Interviewer: The target is the CRISPR system Cms protein Csm2, from Negativicutes.

Target sequence: MMLEENKIVDRAQQVMGNLSRKGQMVTTSQIRKFLTAVNTVTEKVNAYKLEKTDEYDTLPVELQAQIKYLKVKLAYQIGRNRSKWGNPVEDFEKEAGLISLIDGIKSSTKEYEKFAHYIEALVAFHKFYGGKD

Starting antibody Fv: VH: DVQLQESGPSLVKPSQTLSLTCSVTGDSIKNLLLSWIRKFPGNRLEYMGYVNKDGNTAYNPSLKSRISITRDTSKNQYYLDLNSVTTEDTATYYCANNDDGYWGQGTLVTVSA VL: DIVLTQSPATLSVTPGNSVSLSCRASQSIWNNLHWYQQKSHESPRLLIKYATYRESGIPSRFSGSGSGTDFTLSINSVETEDFGMYFCQQDNFQSFTFGGGTKLEIK

The predicted pose of the binder on its target:
């Protein structure tokens, strides 16, 4: 699944609205380490872009690996939040399609930037729909 | 495993209220998204509404003036009330937690004079 | 209102052959599309959640694909127990809706 630039915000709003309506909202503390990891990768991508004056849509292999590692961070949070009563982190991941989106970035700087904007919008609408810390 | 069982009348007269009970075992209904779905003659499915884990409801707009879904967490049951029924409400009614794929066996309700 | 259109209405297949069932949404529902099987005299059985995630206990011959408006349920090497009705269902908007169904029958 790939994000269109003009639909990122609409999708993020739908995701958080759906989770809120279903009573399946994740807390900020349940995904904080994943969000921190995303922010760290975003800073590195931004630094890479500023360091090069050429037109680069291809991320270096090191950043590609760090983007893939975001799945590890998310899988860890899913695993640690599993209980017999449910898994809000897993519900969030599936509703938002995060693993599929991360896989779709591959080496593309533009796809990573769309993903980062999507994460930012998800955090905003989490707050908007009354998500708890 | 969660199990759901529908109970209630199999025959209701037009203009009356159809009332069904779903009894749930295997989990507390406070932890479940709980739905009512019906299947008309001819195999058409209609989602009627739900009650979520927070106790909030949402209803199919075509039914919103006639439908009520409530729950009793002490009995681990939830309920469907459908007011002012007509023969077009004849269907098999299912209770379900369809996020986890658990459905009741269904109960046929006939609306007939 | 989100309308889900399933095609074909009936699909006749010889066991051992593969089939694909289509579900189209009237507007984008992203990945909020789920597939159910209902055999005669049984309750619906959830097969696939979120377009592609096969539920526990569902045979690997079932797979789902698609996103947005166009979705496909594929059954590789149909078995005799697979005949019955197949429904798609969406839960991305305020009113959840079902498609009209596809009947899978023996050729």
């Amino acid at each position: 699944m790939m994000l269109e630039e003009n639909k990122i915000v609409d999708r993020a709003q739908q995701v958080m609205g759906n989770l809120s309506r279903k009573g399946q909202m994740v807390t900020t503390s349940q995904i904080r380490k994943f969000l921190t990891a995303v922010n760290t990768v975003t800073e590195k991508v931004n630094a890479y872009k500023l360091e090069k004056t050429d037109e680069y849509d291809t991320l270096p292999v090191e950043l590609q690996a760090q983007i893939k590692y975001l799945k590890v961070k998310l899988a860890y949070q899913i695993g640690r939040n599993r209980s017999k009563w449910g898994n809000p982190v897993e519900d969030f991941e599936k509703e938002a399609g995060l693993i599929s989106l991360i896989d779709g970035i591959k080496s593309s700087t533009k796809e990573y930037e769309k993903f980062a904007h999507y994460i930012e919008a998800l955090v905003a609408f989490h707050k908007f729909y009354g998500g708890k810390d | 495993d969660v199990q759901l069982q529908e109970s209630g009348p199999s025959l209701v007269k037009p203009s009356q209220t159809l009332s069904l009970t779903c009894s749930v075992t295997g989990d507390s209904i406070k932890n479940l998204l709980l739905s009512w779905i019906r299947k008309f003659p001819g195999n058409r499915l209609e989602y009627m509404g739900y009650v979520n884990k927070d106790g909030n409801t949402a209803y199919n707009p075509s039914l919103k003036s006639r439908i009520s879904i409530t729950r009793d967490t002490s009995k681990n049951q939830y309920y469907l009330d459908l007011n002012s029924v007509t023969t077009e409400d004849t269907a098999t009614y299912y209770c379900a937690n369809n996020d986890d794929g658990y459905w009741g066996q269904g109960t046929l309700v006939t609306v007939s004079a | 209102d989100i309308v889900l259109t399933q095609s074909p209405a009936t699909l006749s297949v010889t066991p051992g052959n593969s089939v694909s069932l289509s579900c189209r949404a009237s507007q984008s529902i992203w990945n909020n599309l789920h597939w159910y099987q209902q055999k005669s005299h049984e309750s619906p059985r959830l097969l696939i959640k979120y377009a592609t995630y096969r539920e526990s206990g569902i045979p690997s011959r079932f797979s789902g694909s698609g996103s947005g408006t166009d979705f496909t349920l594929s059954i590789n090497s149909v078995e005799t127990e697979d005949f019955g009705m197949y429904f798609c269902q969406q839960d991305n908007f305020q009113s959840f809706t079902f498609g009209g169904g596809t009947k899978l029958e023996i050729k």

Designer: Every structure and binding outcome here is computed, not measured.

Interviewer: Numbering each chain sequentially, take VH K53S. The lysine grazes target K22, G23 and Q24. What should happen to engagement?

Designer: Probably no change, so the starting design remains the parent. Serine hydrogen-bonds to the target's G23 backbone, while VH N52 loses its packing against target K22. The two may offset each other.

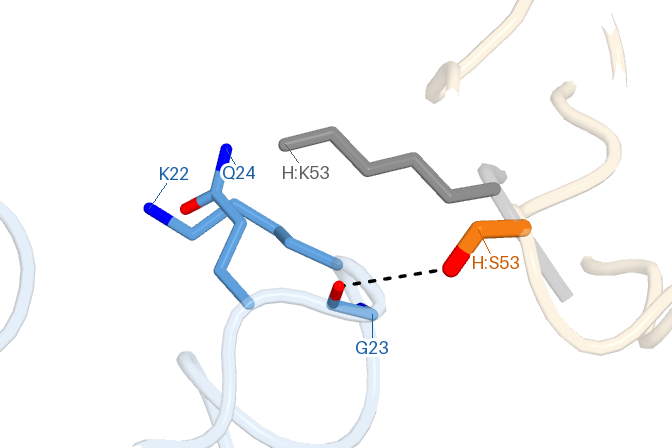
VH K53S beside target K22, G23 and Q24, with the old side chain gray, the new one orange and target residues blue. In every panel, a dashed line is a polar contact in that particular model; some don't hold up in repeat predictions, and the text doesn't count them.

Interviewer: VH Y50 rests against target R21, and VL N31 hydrogen-bonds to the target's K94 backbone. Is VH Y50V with VL N31Y predicted to bind more tightly?

Designer: No, far less tightly. The new tyrosine hydrogen-bonds to target M1 and S100, but valine makes no lasting contact. Losing the aromatic ring beside target R21 may hurt, even though VH A58 and VL F96 now meet that arginine.

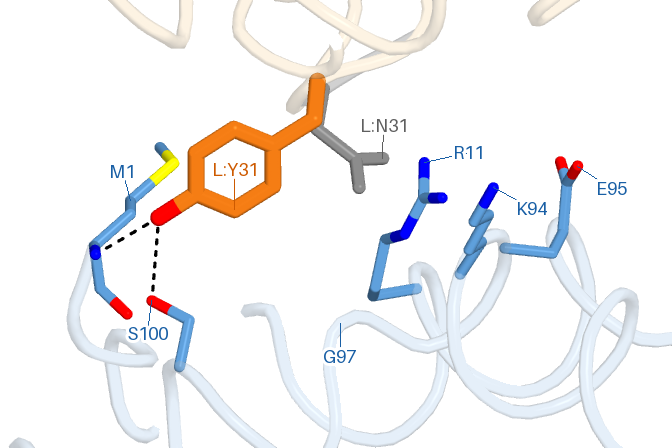
VL N31Y near target M1, K94 and S100.

Interviewer: VH N31 lies against target W85, and VH K53 skims target K22 through Q24. Would VH N31Q with VH K53E be a gain or a loss?

Designer: A large predicted loss. The mutant cannot be placed reliably on the target, so no contacts explain why.

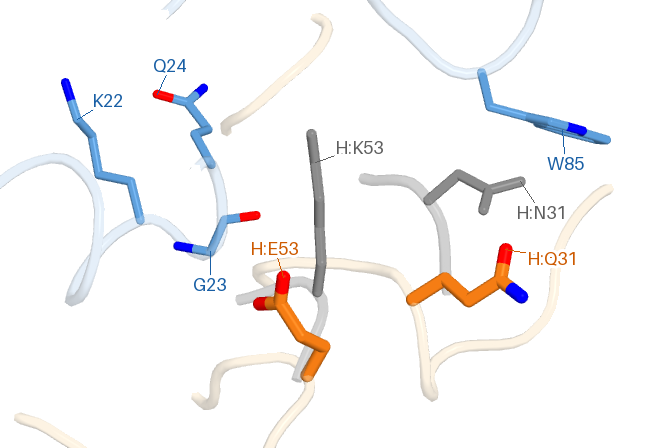
VH K53E and VH N31Q with target K22, G23, Q24 and W85.

Interviewer: VH N31E changes that same neighbor of target W85. It comes with VL Y50D, replacing a ring that leans on target K94 and E95 and hydrogen-bonds to the latter. What follows for engagement?

Designer: Probably much weaker engagement, with no dependable binding geometry. Aspartate might repel target E95, but neither edit is isolated.

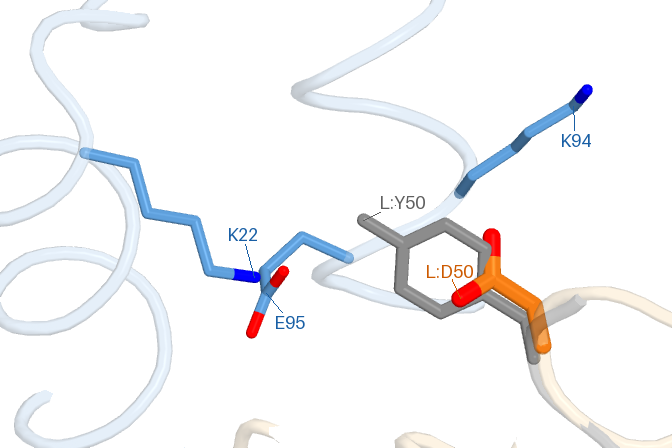
VL Y50D laid onto the parent's pose, with target K22, K94 and E95.

Interviewer: VH D99 hydrogen-bonds to target Q24, and VL F96 brushes target R21 and K22. Should VH D99S with VL F96L bind more tightly?

Designer: No, about as tightly in the prediction, so the parent stays. Serine only grazes target Q24, and leucine target R21. The lost bond to Q24 appears dispensable.

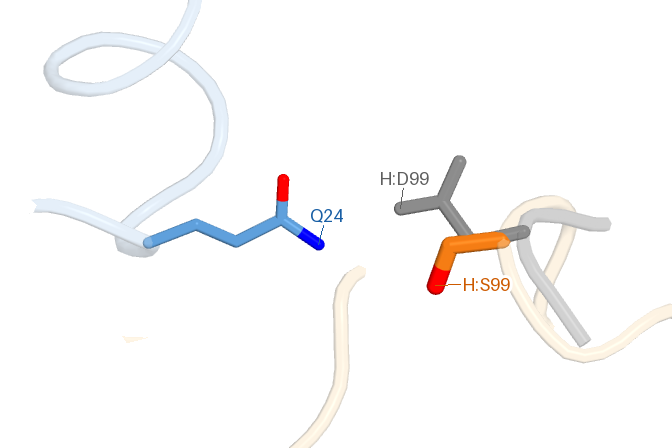
VH D99S beside target Q24.

Interviewer: VL F93 lightly touches target Q14, N18 and R21. Is VL F93S a gain or a loss?

Designer: A predicted gain, and this mutant becomes the parent. Serine hardly meets the target, and VL N92 now bonds to target Q14 through its backbone instead of its side chain. Removing the ring may let the loop settle, though the contacts offer no clear explanation.

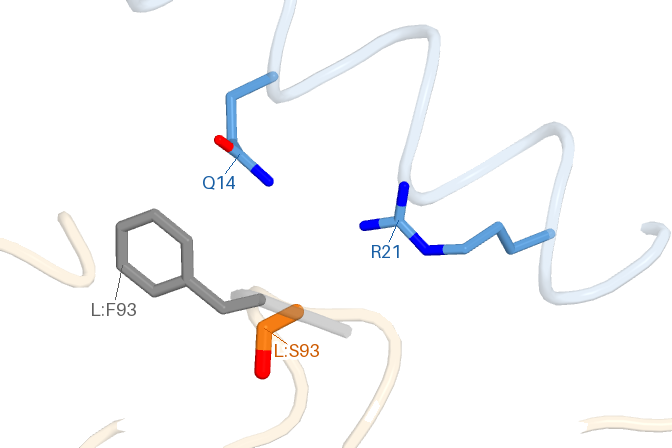
VL F93S near target Q14 and R21.

Interviewer: Now VL N31 hydrogen-bonds to target R11 and K94, VL D91 forms a salt bridge with target K22, and VL N92 bonds to target Q14 and N18. How would VL N31K, D91P and N92S together affect engagement?

Designer: They probably weaken it. All three new residues make only glancing contact, and the binder shifts, with VH D99 forming a salt bridge to target R21. That apparently cannot replace the lost polar network.

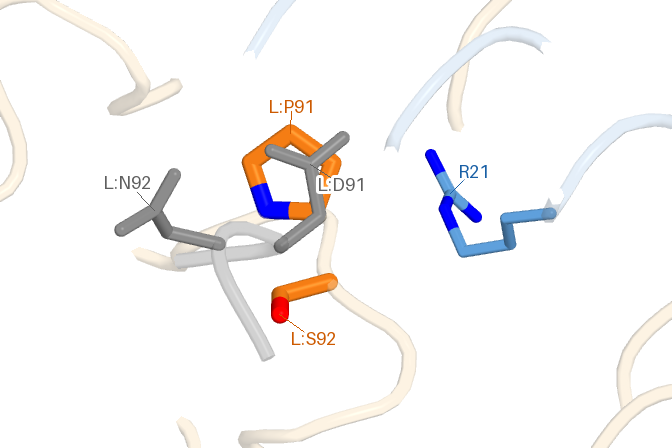
VL N92S and VL D91P near target R21, with the parent laid onto the new pose.

Interviewer: Consider VH L33Y, VL N31L and VL Y50F. The old residues meet, respectively, target K22, target R11 and K94, and target K94 and E95. Is tighter binding expected?

Designer: No, far weaker binding is predicted, and the placement is uncertain. Tyrosine might crowd target K22, and leucine cannot make asparagine's side-chain hydrogen bonds, but the cause is unresolved.

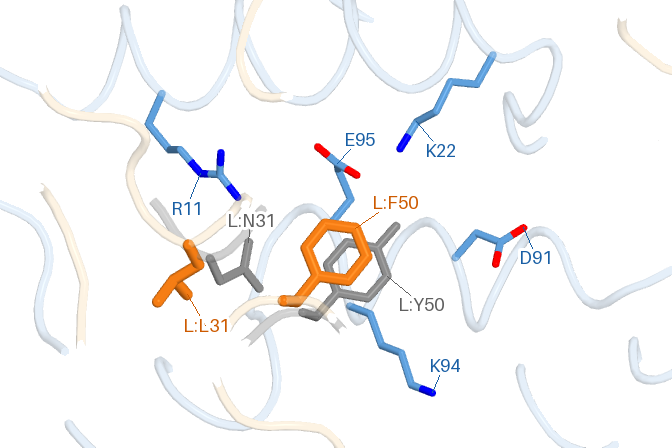
VL Y50F and VL N31L laid onto the parent's pose, near target R11, K94 and E95.

Interviewer: Would VL N31I with VL Y50T, replacing those same partners of target R11, K94 and E95, be a gain or a loss?

Designer: A large computed loss, again without a trustworthy structure. Giving up both the amide and the ring may leave this patch poorly held.

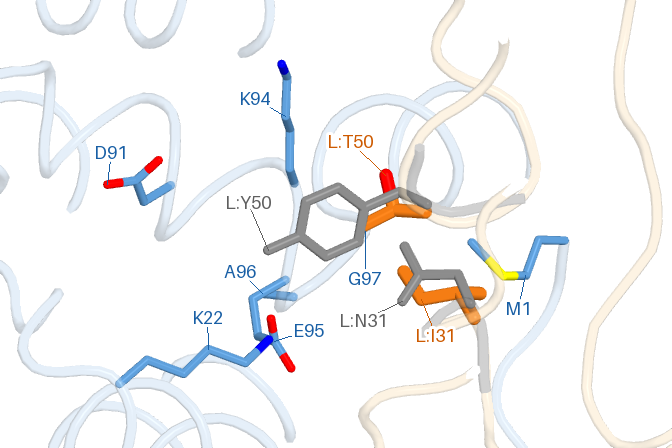
VL N31I and VL Y50T near target M1, K94 and E95.

Interviewer: VH N31 contacts target W85, VH D100 has no consistent partner, and VL Q94 lies against target R21. Predict engagement for VH N31Y, VH D100S and VL Q94E together.

Designer: Probably stronger, and all three carry forward. Tyrosine keeps the contact with target W85, glutamate keeps target R21, and serine stays unengaged. VH K53 gains a bond to the target's G23 backbone. Aromatic packing and a negative charge near arginine could both help, though no salt bridge appears there and no single edit can take credit.

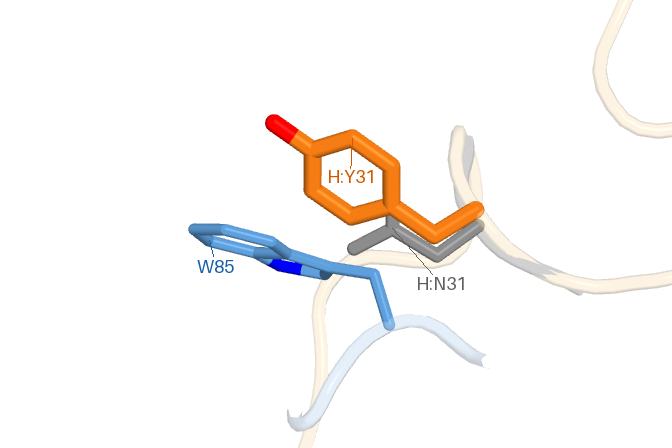
VH N31Y beside target W85.

Interviewer: VL Y53 skims target E93 and K94. Should VL Y53N bind more tightly than this parent?

Designer: No, it is predicted to bind about equally and is not kept. Asparagine settles against target K94, and VL N31 gains a bond to target R11, but VH K53 loses its bond to target G23. It looks like an even trade.

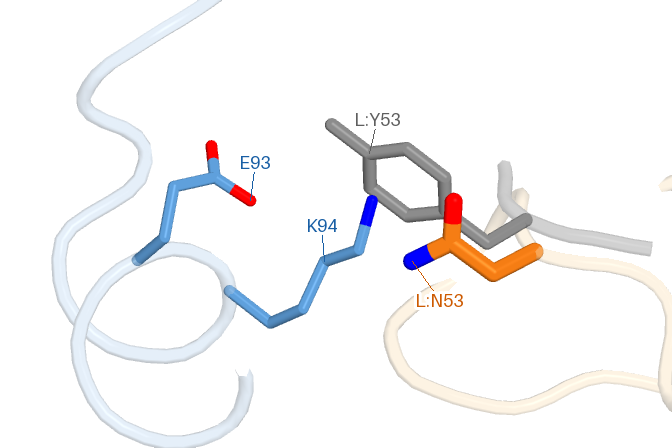
VL Y53N with target E93 and K94.

Interviewer: VH N52 hydrogen-bonds to the target's R21 backbone and touches its K22 and G23, while VH D99 bonds to target Q24. Is VH N52H with VH D99G a gain or a loss?

Designer: A modelled loss. Histidine keeps the backbone bond but leans on target R21 instead of K22 and G23, and glycine scarcely reaches target Q24. Since serine is tolerated at VH 99, histidine's bulk or glycine's flexibility seems a likelier cause than the missing bond.

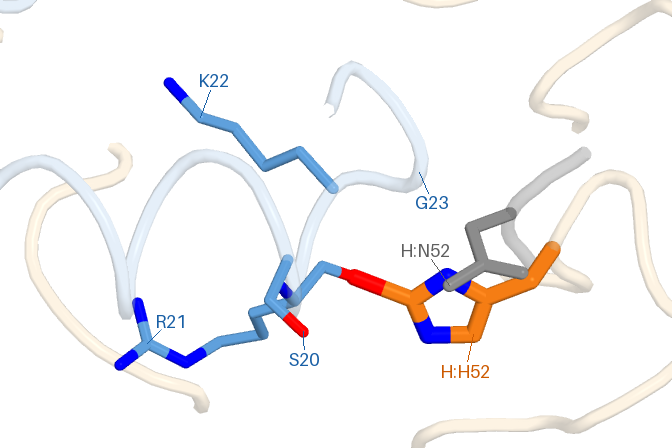
VH N52H beside target S20 through G23.

Interviewer: What about engagement with VH N52S and VL Y50F, where the old side chains bond to the target's R21 backbone and E95, respectively?

Designer: Probably unchanged, so the parent stays. Both bonds vanish, yet serine still meets target K22 and phenylalanine still covers target K94 and E95. The ring at VL 50 seems to matter more than its hydroxyl, which points toward the other edits in the earlier mutant containing VL Y50F.

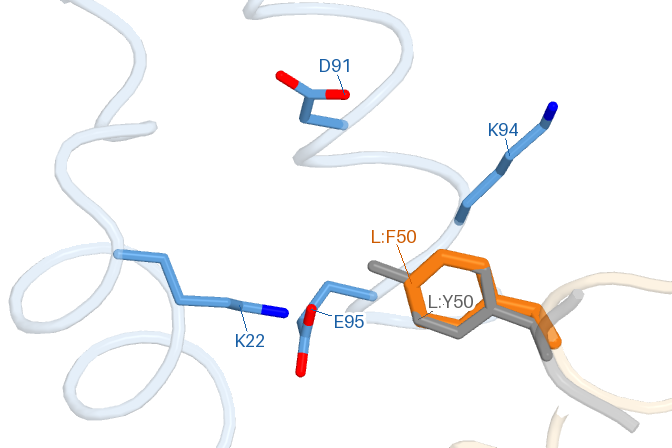
VL Y50F with target K22, K94 and E95.

Interviewer: VH D27 just reaches target K84 and W85. Is VH D27A expected to tighten binding?

Designer: No, predicted binding is about the same, and the edit is dropped. Alanine only brushes target W85, suggesting a peripheral position.

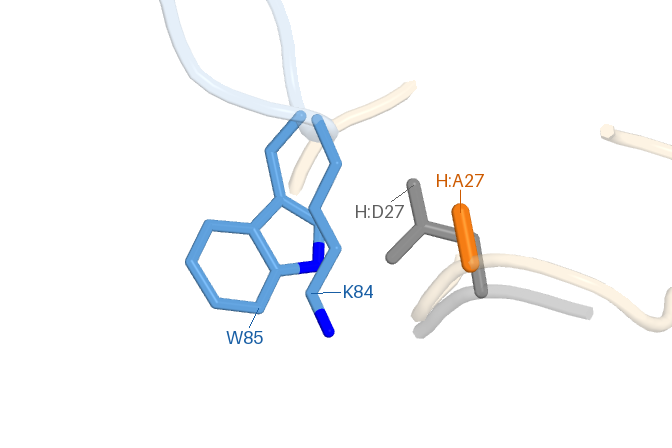
VH D27A near target K84 and W85.

Interviewer: VH A58 makes no stable contact, and VL F96 now sits against target K22. Would VH A58Y with VL F96W be a gain or a loss?

Designer: A predicted gain, giving a new parent. Tyrosine reaches target R21 and tryptophan stays against target K22, while VH N52 and VL D91 add packing to those respective residues. The larger rings may together enclose these long side chains better, although VH K53 lets go of target G23.

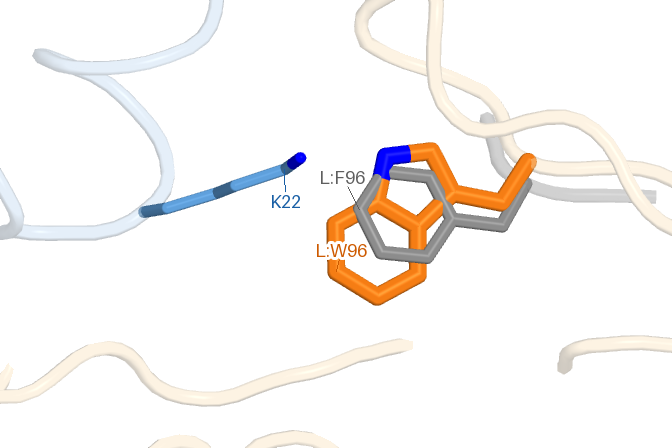
VL F96W beside target K22.

Interviewer: VL D91 both touches target K22 and forms a salt bridge with it. What does VL D91F mean for engagement?

Designer: Probably far weaker engagement. Phenylalanine still lies against the lysine but cannot pair with its charge, and VL N92 loses its bond to target N18. New hydrogen bonds elsewhere do not appear to compensate. As a lone edit, this is the clearest sign that the salt bridge matters.

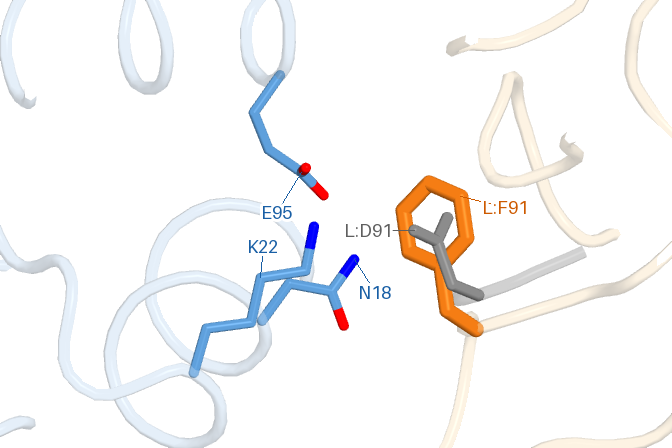
VL D91F with target N18, K22 and E95.

Interviewer: VH Y58 and VL E94 both contact target R21, while VL N31 touches target M1 and bonds to the target's K94 backbone. Should VH Y58D, VL N31R and VL E94Y together bind more tightly?

Designer: No, less tightly by prediction. The new arginine keeps those contacts and adds target G97. The new tyrosine still meets target R21, but aspartate only grazes it, and VL N92 loses its bond to target N18. Looser packing around target R21 may be responsible.

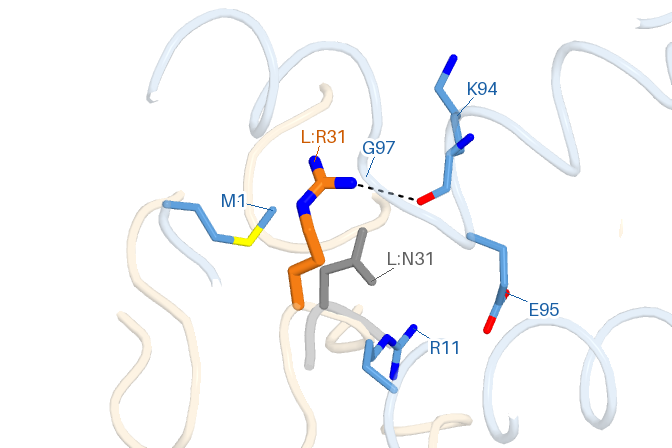
VL N31R near target M1, K94 and G97.

Interviewer: Which design is best overall?

Designer: The one carrying VH N31Y, A58Y and D100S with VL F93S, Q94E and F96W. It is predicted to bind far better than the start, with a confidently modelled interface.

Its sequence: VH: DVQLQESGPSLVKPSQTLSLTCSVTGDSIKYLLLSWIRKFPGNRLEYMGYVNKDGNTYYNPSLKSRISITRDTSKNQYYLDLNSVTTEDTATYYCANNDSGYWGQGTLVTVSA VL: DIVLTQSPATLSVTPGNSVSLSCRASQSIWNNLHWYQQKSHESPRLLIKYATYRESGIPSRFSGSGSGTDFTLSINSVETEDFGMYFCQQDNSESWTFGGGTKLEIK

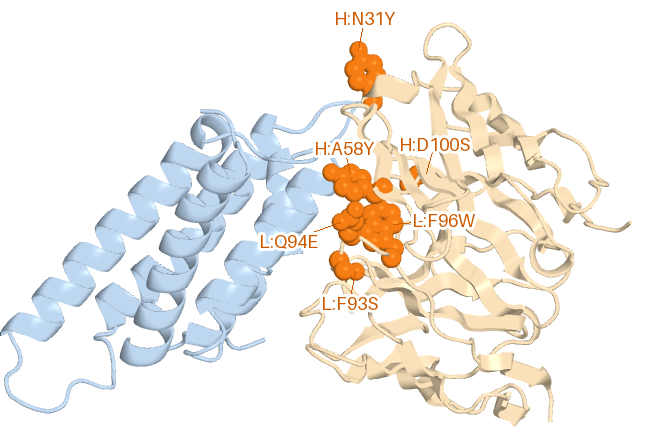
The final complex, with the target pale blue, the binder pale orange and side chains differing from the start as orange spheres.

Interviewer: What does this target want from a binder?

Designer: The predictions favor surrounding target R21 and K22 with rings and acids. K22 pairs with VL D91 and is flanked by VL W96 and VH L33, while R21 meets VH Y58, VH N52 and VL E94. They also favor an aromatic at VL 50 over target K94 and E95, tyrosine at VH 31 against target W85, and a small serine at VL 93. VL W30, never edited, covers target K7, R11 and Q14, while VL N31, N32 and N92 supply hydrogen bonds.

Above all, the predictions argue against trading the acid at VL 91 for a hydrophobic ring. They also disfavor small side chains at VH 50 or VL 50 and replacements for VL N31, though those warnings, like most of the preferences, rest on combined edits.